User: The target is a DUF4253 domain-containing protein from an unclassified Nocardiopsis.

Target sequence: MNTEEAVERLEEHITNTVAVLPETLELEPVGPVIKGASCDDPTDGGSQDRVMAARSYWLTGLPVEDNEANAELLHQYWTDHGYVMVHDDRPDDMYIAVRNEEDAFSLALRSNIDGKLSISASSPCFWPEGTPPA

Starting antibody Fv, numbered sequentially along each chain: VH: EVKLEESGGGLVQPGGSMKLSCAASGFKRLDPVNDWVRQSPEKGLEWVAEIYDFIGIIAIHYAESVKGRFTVSRDDSKSSVYLQMNSLRAEDTGIYYCSGDALEYWGQGTLVTVSA VL: QVVLTQSPGIMSASPGEKVTITCSASSSSDYIYWFQQKPGTSPKLWIYSTHILMSGVPARFRGSGSGTSYSLTISRMEAEDAATYYCQQWDDYTYTFGGGTKLEIK

A model of the two together, with the target as the first chain:
């Protein structure tokens, strides 16, 4: 998997995930797509020369009072589509983090300090060209 | 009620070192993305560094002007972000802000003065 | 790398006057962000994704533009709008700010 493919998969994971939310939903970027950033994954013992890709969006167009119901929709989608729960800190904290078993991409739903929901996706560490350099 | 608060600034000689801290209060969890931005009358606003930490996957970026001299880090158990500054130069003088949520939240800043 | 050039550097406007601040990028950008800063305070994100106002920003503000040319417009100047405005974009995984436009009330 190269950088372009990693970004495409991020957006696919996000798009498929948020499709279960109400039609009033609008996705607004939280900063740029992260790509080419130096990556360290303590679980795989791999090289520090690898990179990662990540993308976050605000979930706007959703009333704050609906946050728990919308979080449950995402939880159910992830449970049904091959994601395992890494964290589910509800009701104490609006934070759900999952990892896809097939491709090791991770996603999280969280609320900021004002109750505004965001969704984030991150790739595992990978080589920018898809394979270790020669 | 929720704040980012920078500390650790002050006067330092060229070639010296200094560590800045940014404490988040009222947060249960730091944002995945935190940045340091500095401001001076001569250069205006200048981005310095970013740390992204997502479920243990860490990515770090630096402005070219500070690369190799500055190190950004996080401690989630203390809800804090740090900036270690080494080999300081006069052009590093300014007010240093920490931010979260891709520059949406800003602290009040801490002044760093690099002068002989 | 990318340079954001704001114009004018300083301007004054009377209450009720229309104000336009421009931001030119040396290379094309998908999005521009605008920050407002008043003396003694930190910058505040004011307009994101070129045209979307942050919560609490008065409707008299408008962001527009594309490619290398962007603007922030105030339809009717009010005294509280006196501040310095900065544009900002991402450039090769880095953040770049304009030099600022100081807006004063007459």
């Amino acid at each position: 998997m190269n950088t372009e493919e990693a970004v495409e998969r991020l957006e696919e994971h996000i798009t498929n995930t948020v499709a279960v939310l109400p039609e009033t939903l609008e996705l607004e970027p939280v900063g740029p797509v992260i790509k080419g950033a130096s990556c360290d994954d303590p679980t795989d013992g791999g090289s520090q020369d690898r990179v990662m890709a990540a993308r976050s969006y605000w979930l706007t167009g959703l009333p704050v009072e609906d946050n728990e119901a919308n979080a449950e929709l995402l939880h159910q989608y992830w449970t049904d589509h091959g994601y395992v729960m890494v964290h589910d800190d509800r009701p104490d904290d609006m934070y759900i983090a999952v990892r896809n078993e097939e491709d090791a991409f991770s996603l999280a739903l969280r609320s900021n300090i004002d109750g505004k929901l965001s969704i984030s996706a991150s790739s595992p560490c990978f080589w920018p060209e898809g394979t270790p350099p020669a | 009620e929720v704040k980012l608060e920078e500390s650790g600034g002050g006067l330092v000689q060229p070639g010296g070192s200094m560590k800045l801290s940014c404490a988040a209060s009222g947060f249960k969890r730091l944002d995945p993305v935190n940045d340091w931005v500095r401001q001076s009358p001569e250069k205006g606003l200048e981005w310095v560094a970013e740390i992204y930490d997502f479920i243990g996957i860490i990515a770090i970026h630096y402005a070219e002007s500070v690369k190799g001299r500055f190190t950004v880090s996080r401690d989630d158990s203390k809800s804090s972000v740090y900036l270690q500054m080494n080999s300081l130069r006069a052009e590093d003088t300014g007010i240093y802000y920490c931010s979260g949520d891709a520059l949406e939240y800003w602290g009040q800043g801490t002044l760093v003065t690099v002068s002989a | 790398q990318v340079v954001l050039t704001q114009s004018p550097g300083i301007m004054s406007a009377s209450p009720g006057e229309k104000v336009t601040i421009t931001c030119s990028a040396s290379s094309s950008s998908d999005y521009i962000y605008w920050f407002q800063q008043k003396p003694g305070t930190s910058p505040k994100l004011w307009i994101y994704s070129t045209h979307i106002l942050m919560s609490g920003v008065p409707a008299r503000f408008r962001g527009s533009g594309s490619g290398t040319s962007y603007s922030l417009t105030i339809s009717r100047m009010e005294a509280e709008d006196a501040a310095t405005y900065y544009c900002q974009q991402w450039d090769d995984y880095t953040y770049t700010f304009g030099g600022g436009t100081k807006l004063e009330i007459k």

All structures and binding effects here are computed predictions, not measurements.

What does heavy F54L+A102F do in the first round?

Model: The predicted effect is neutral, so the starting design remains the baseline. Heavy L54 keeps target S106, S120 and S122 but trades L107 and A108 for A121. The larger heavy F102 reaches target S56 as well as V30, while heavy D101 leaves target W58.

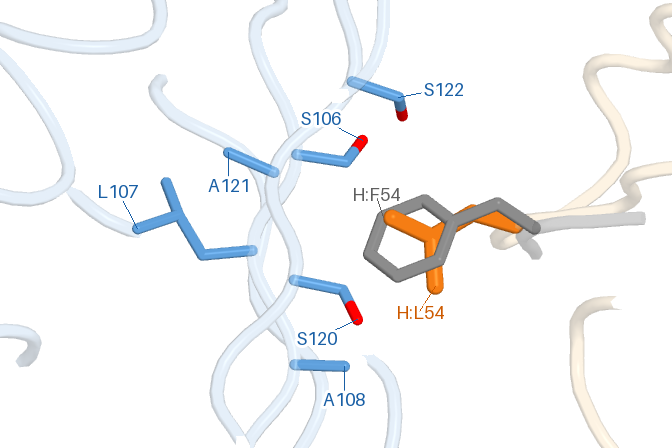
Heavy F54L near target S106, L107 and S120, with the old side chain gray, the new one orange and target residues blue. Here and below, any dashes link polar atoms that lie close in one sampled model; the discussion ignores those that don't recur across predictions.

User: What about heavy L30K + light Y48F?

Model: It ties in silico and is not kept. Light F48 settles against target W58 and K116, but heavy K30 finds no stable partner, and salt bridges to target D89 and R110 disappear. Gains and losses may cancel.

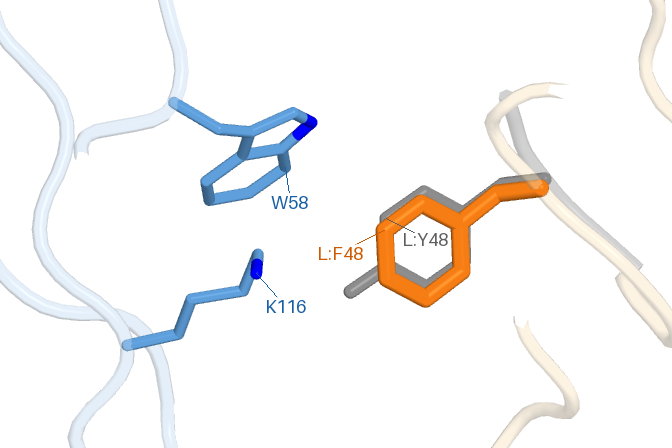
Light Y48F beside target W58 and K116, with the old binder overlaid on the new pose.

User: And heavy P32L+V33Y + light S29V?

Model: This outperforms in silico and becomes the baseline. Where valine made no lasting contact, heavy Y33 rests on target I34 and hydrogen-bonds to target S56. Heavy L32 meets target R110 as proline did, and light V29 stays off the interface. Tyrosine's reach is a plausible cause, though no swap is isolated.

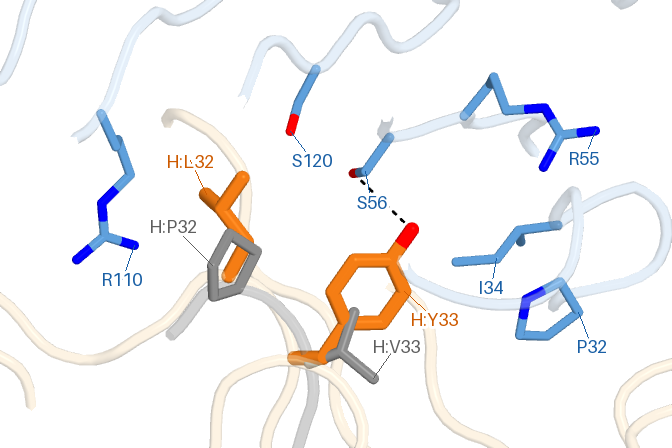
Heavy V33Y+P32L with target I34, S56 and R110.

User: How does heavy E104A fare?

Model: Predicted binding holds level, and the baseline stays. Alanine gives up a hydrogen bond to target N112, and heavy D31 loses its salt bridge to target R110. Removing a negative charge near target D114 may compensate.

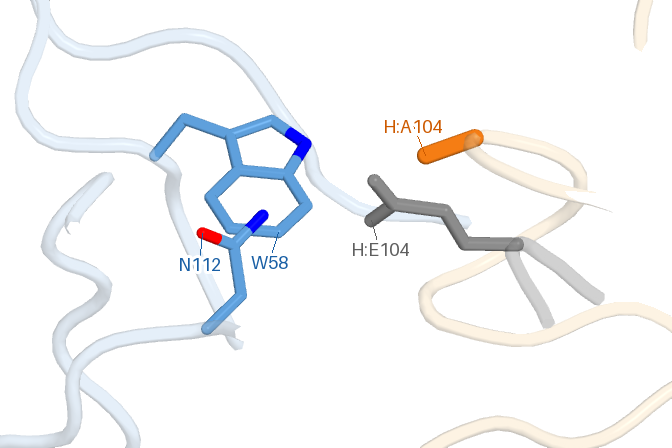
Heavy E104A near target W58 and N112.

User: What happens with heavy Y33F + light Y93S?

Model: Little changes in silico, so neither is kept. Without its hydroxyl, heavy F33 loses the bond to target S56 but lies against V30 and I34. Light S93 gives up tyrosine's hold on target I34, K35 and G36. The contacts do not explain why this costs so little.

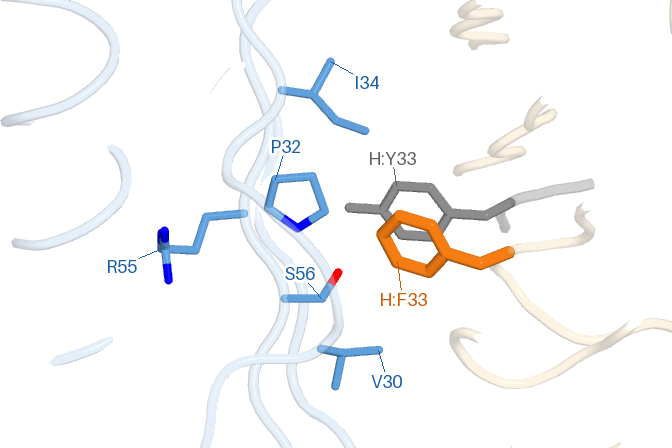
Heavy Y33F among target V30, I34 and S56.

User: And heavy L30E+Y33F?

Model: The pair underperforms in silico and is dropped. Heavy E30 loses the backbone hydrogen bond to target R110, and heavy F33 again lacks the bond to target S56. Since heavy Y33F was tolerated in the previous round, glutamate is the likelier cause.

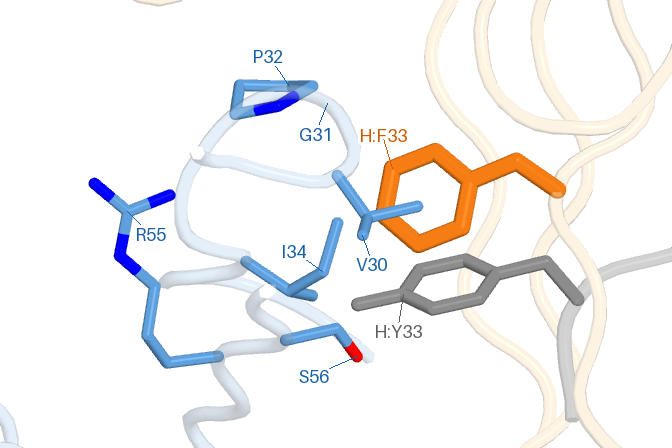
Heavy Y33F with target P32, I34 and S56.

User: What does heavy I55V + light S49F give?

Model: A negative predicted effect, so the baseline stands. Heavy I55 sat against target A97, which the shorter valine only grazes. Light F49 gains target P29, but light Y31 loses it, and light I52 leaves target E28. Either swap could be responsible.

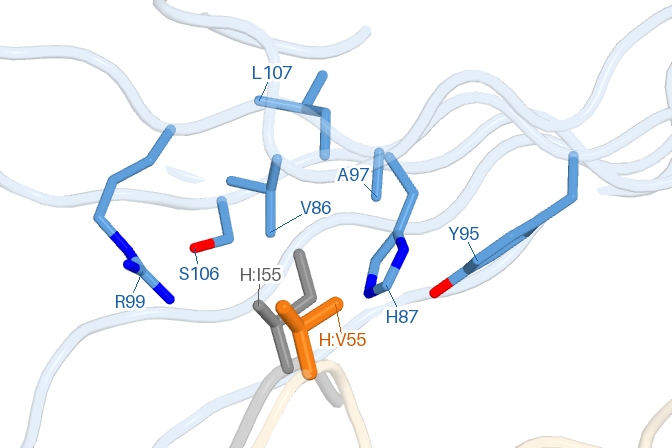
Heavy I55V near target V86, A97 and R99.

User: How about heavy I55Y+I57L+Y105L?

Model: It underperforms the baseline in silico and is set aside. Heavy Y55 adds target H87 to A97, and heavy L57 keeps target M52. Heavy L105, however, loses tyrosine's hydrogen bond to target N112 and its packing against N112 and I113, which may outweigh the gain.

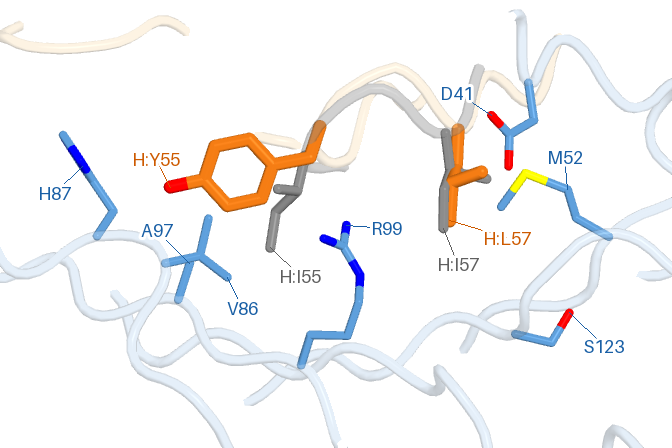
Heavy I55Y+I57L with target M52, H87 and A97.

User: And heavy K28R+F54W + light Y31K?

Model: The predicted effect is negative, and none is kept. Heavy R28 forms a salt bridge with target D93 but leaves D92. Heavy W54 trades target S122 for A121, while light K31 still touches target P29. These small shifts offer no clear explanation.

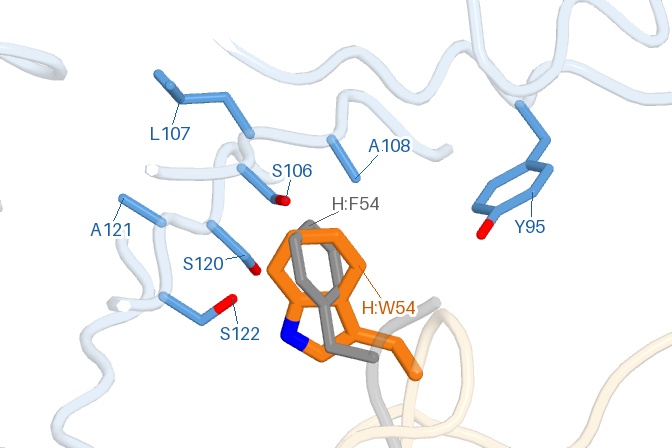
Heavy F54W against target S106, A108 and A121.

User: What comes of heavy Y33W+F54L?

Model: It matches the baseline in silico without replacing it. Heavy W33 preserves the contact with target I34 and the bond to S56, as tryptophan also combines a ring with a hydrogen-bond donor. Heavy L54 keeps target S106 and L107 and gains A121, but leaves A108, S120 and S122.

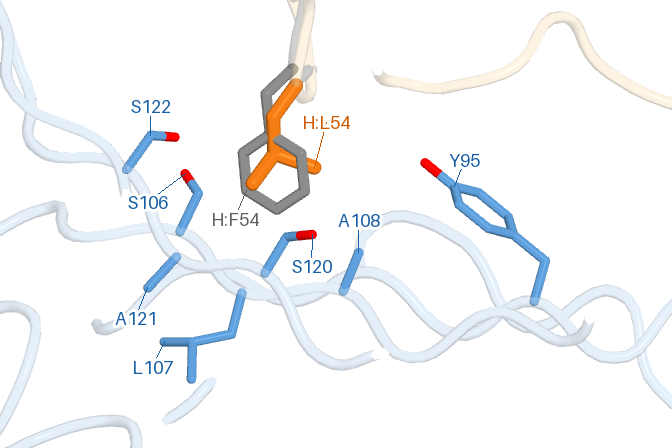
Heavy F54L beside target S106, L107 and A121.

User: And heavy F54W + light Y48W+S49D?

Model: In silico it underperforms, so it is discarded. Heavy W54 gains a hydrogen bond to target Y95, and light W48 reaches target E28. But light D49 puts a negative charge near that same glutamate, and light I52 loses contact with it. Repulsion is plausible, as is excess bulk at heavy 54.

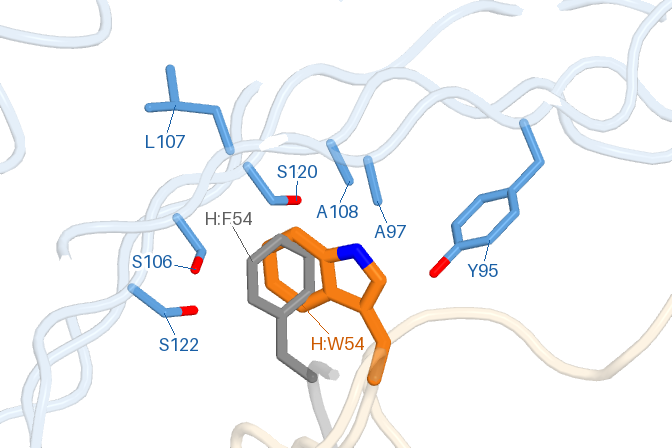
Heavy F54W near target Y95, A97 and S106.

User: What about light W90L+Y93I?

Model: The prediction is essentially unchanged, and the baseline stays. Light L90 keeps only G31 of target P29, G31 and P32, and light I93 loses the backbone bonds to target K35 and G36. New hydrogen bonds from light Y31 and Y33 to the target backbone at G31 and V30 may make up the difference.

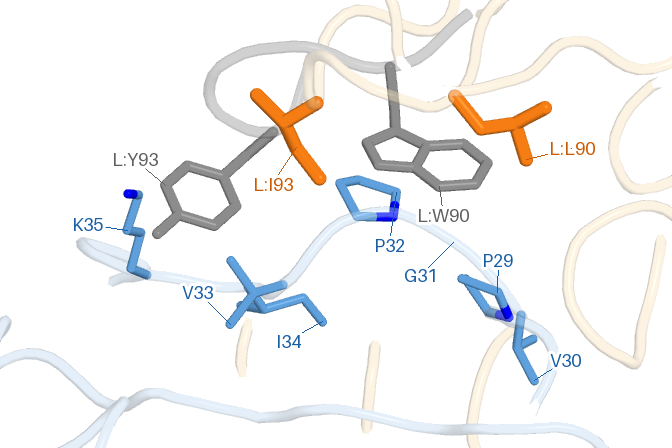
Light W90L+Y93I along target P29 to K35.

User: And light W90E alone?

Model: Its predicted effect is negative, so tryptophan stays. Glutamate still touches target G31 and P32 but loses P29. Leucine was tolerated with less contact, albeit alongside another swap, which suggests the trouble is a charge against this nonpolar stretch.

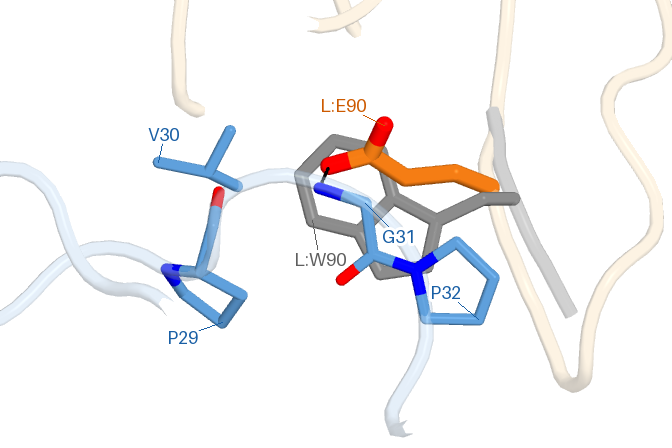
Light W90E by target P29, G31 and P32, with the old binder overlaid on the new pose.

User: What does heavy A102F do by itself?

Model: The predicted effect is positive, making this the baseline. Alanine touched target V30, and the ring extends to G31, probably covering more nonpolar surface. Heavy R29 and D101 gain hydrogen bonds to target S111 and N112 respectively, although heavy D31 loses its salt bridge to target R110.

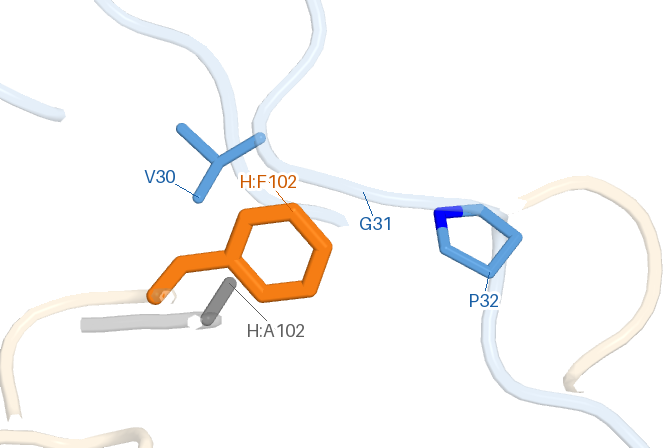
Heavy A102F with target V30, G31 and P32.

User: How does heavy L30F+I55V+I58Y compare?

Model: It underperforms in silico and is not carried forward. Heavy F30 loses the backbone bond to target R110, heavy V55 lets go of target A97, and heavy Y58 only brushes target A37 and S38. Valine at heavy 55 again accompanies a decline, so it may be too short.

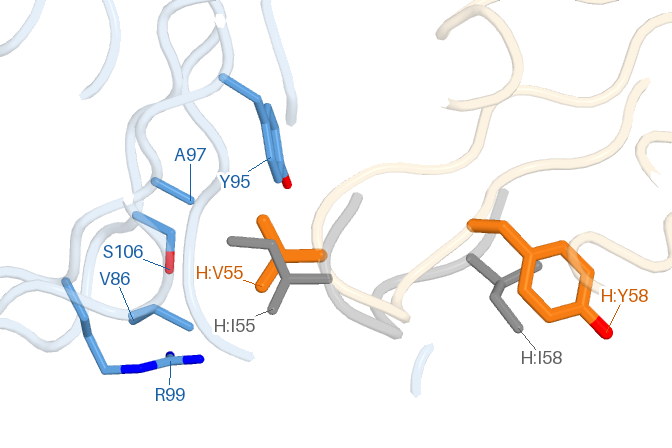
Heavy I55V+I58Y, with target V86, A97 and R99 drawn.

User: And heavy F54L+I55L?

Model: This outperforms by a wide margin in silico and becomes the baseline. Heavy L54 retains all of phenylalanine's partners, while heavy L55 spreads from target A97 to V86 and R99. Heavy R29 shifts its salt bridge from target D93 to D89 and bonds to H87. Earlier rounds containing heavy F54L were level, so leucine's branching at heavy 55 may be what helps, but the swaps could act together.

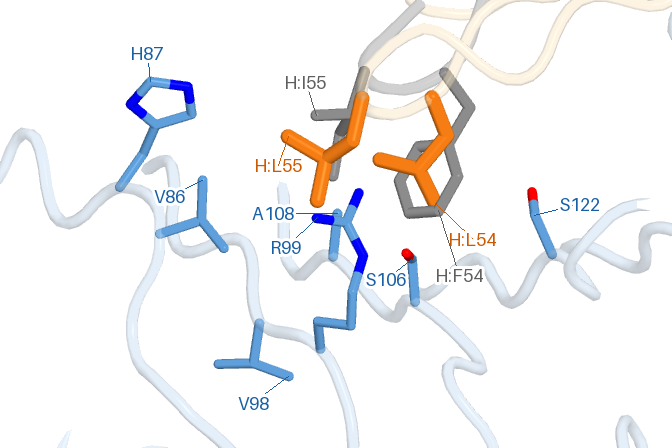
Heavy F54L+I55L among target V86, R99, S106 and A108.

User: What about heavy L55Q + light Y31K?

Model: The predicted effect is strongly negative, and both are rejected. Heavy Q55 keeps target V86 and A97 but loses R99, light K31 comes off target P29, and heavy R29 leaves target H87. Both swaps put polar groups by nonpolar surfaces, so either may contribute.

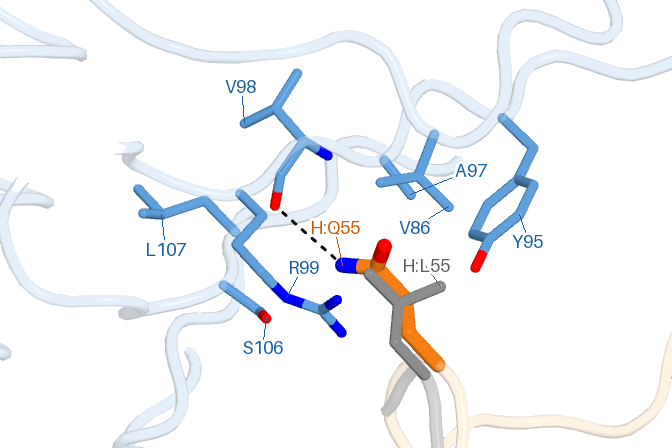
Heavy L55Q near target V86, A97 and R99.

User: Which design is best overall, and what does this target want?

Model: The best carries heavy P32L+V33Y+F54L+I55L+A102F + light S29V. It far outperforms the start in silico, with a confidently predicted interface.

Final sequence: VH: EVKLEESGGGLVQPGGSMKLSCAASGFKRLDLYNDWVRQSPEKGLEWVAEIYDLLGIIAIHYAESVKGRFTVSRDDSKSSVYLQMNSLRAEDTGIYYCSGDFLEYWGQGTLVTVSA VL: QVVLTQSPGIMSASPGEKVTITCSASSSVDYIYWFQQKPGTSPKLWIYSTHILMSGVPARFRGSGSGTSYSLTISRMEAEDAATYYCQQWDDYTYTFGGGTKLEIK

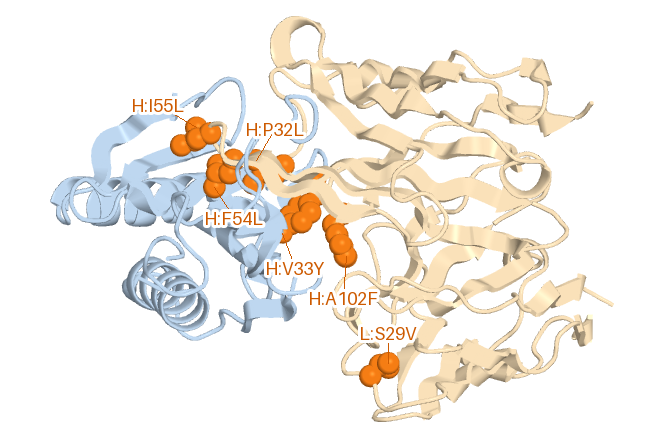
The whole final complex, with the target pale blue, the binder pale orange and side chains that differ from the start as orange spheres.

The predictions favor well-fitted nonpolar side chains: leucine at heavy 54 against target S106 to A108, S120 and S122, leucine at heavy 55 against target V86, A97 and R99, and phenylalanine at heavy 102 over target V30 and G31. Only the last shows a gain as a lone swap. They also favor an aromatic at heavy 33 near target S56, where the hydrogen bond appears optional.

Around these, the modelled interface rests on heavy K28 and R29 pairing with target D92 and D89, heavy D31 with target R110, heavy Y105 by target N112 and I113, and light Y31 and W90 along target P29 to P32.

The clearest thing to avoid is glutamate at light 90. With less certainty, because the swaps came in groups, the predictions disfavor valine, tyrosine or glutamine at heavy 55, tryptophan at heavy 54, glutamate or phenylalanine at heavy 30, leucine at heavy 105, lysine at light 31, and an acid at light 49 facing target E28.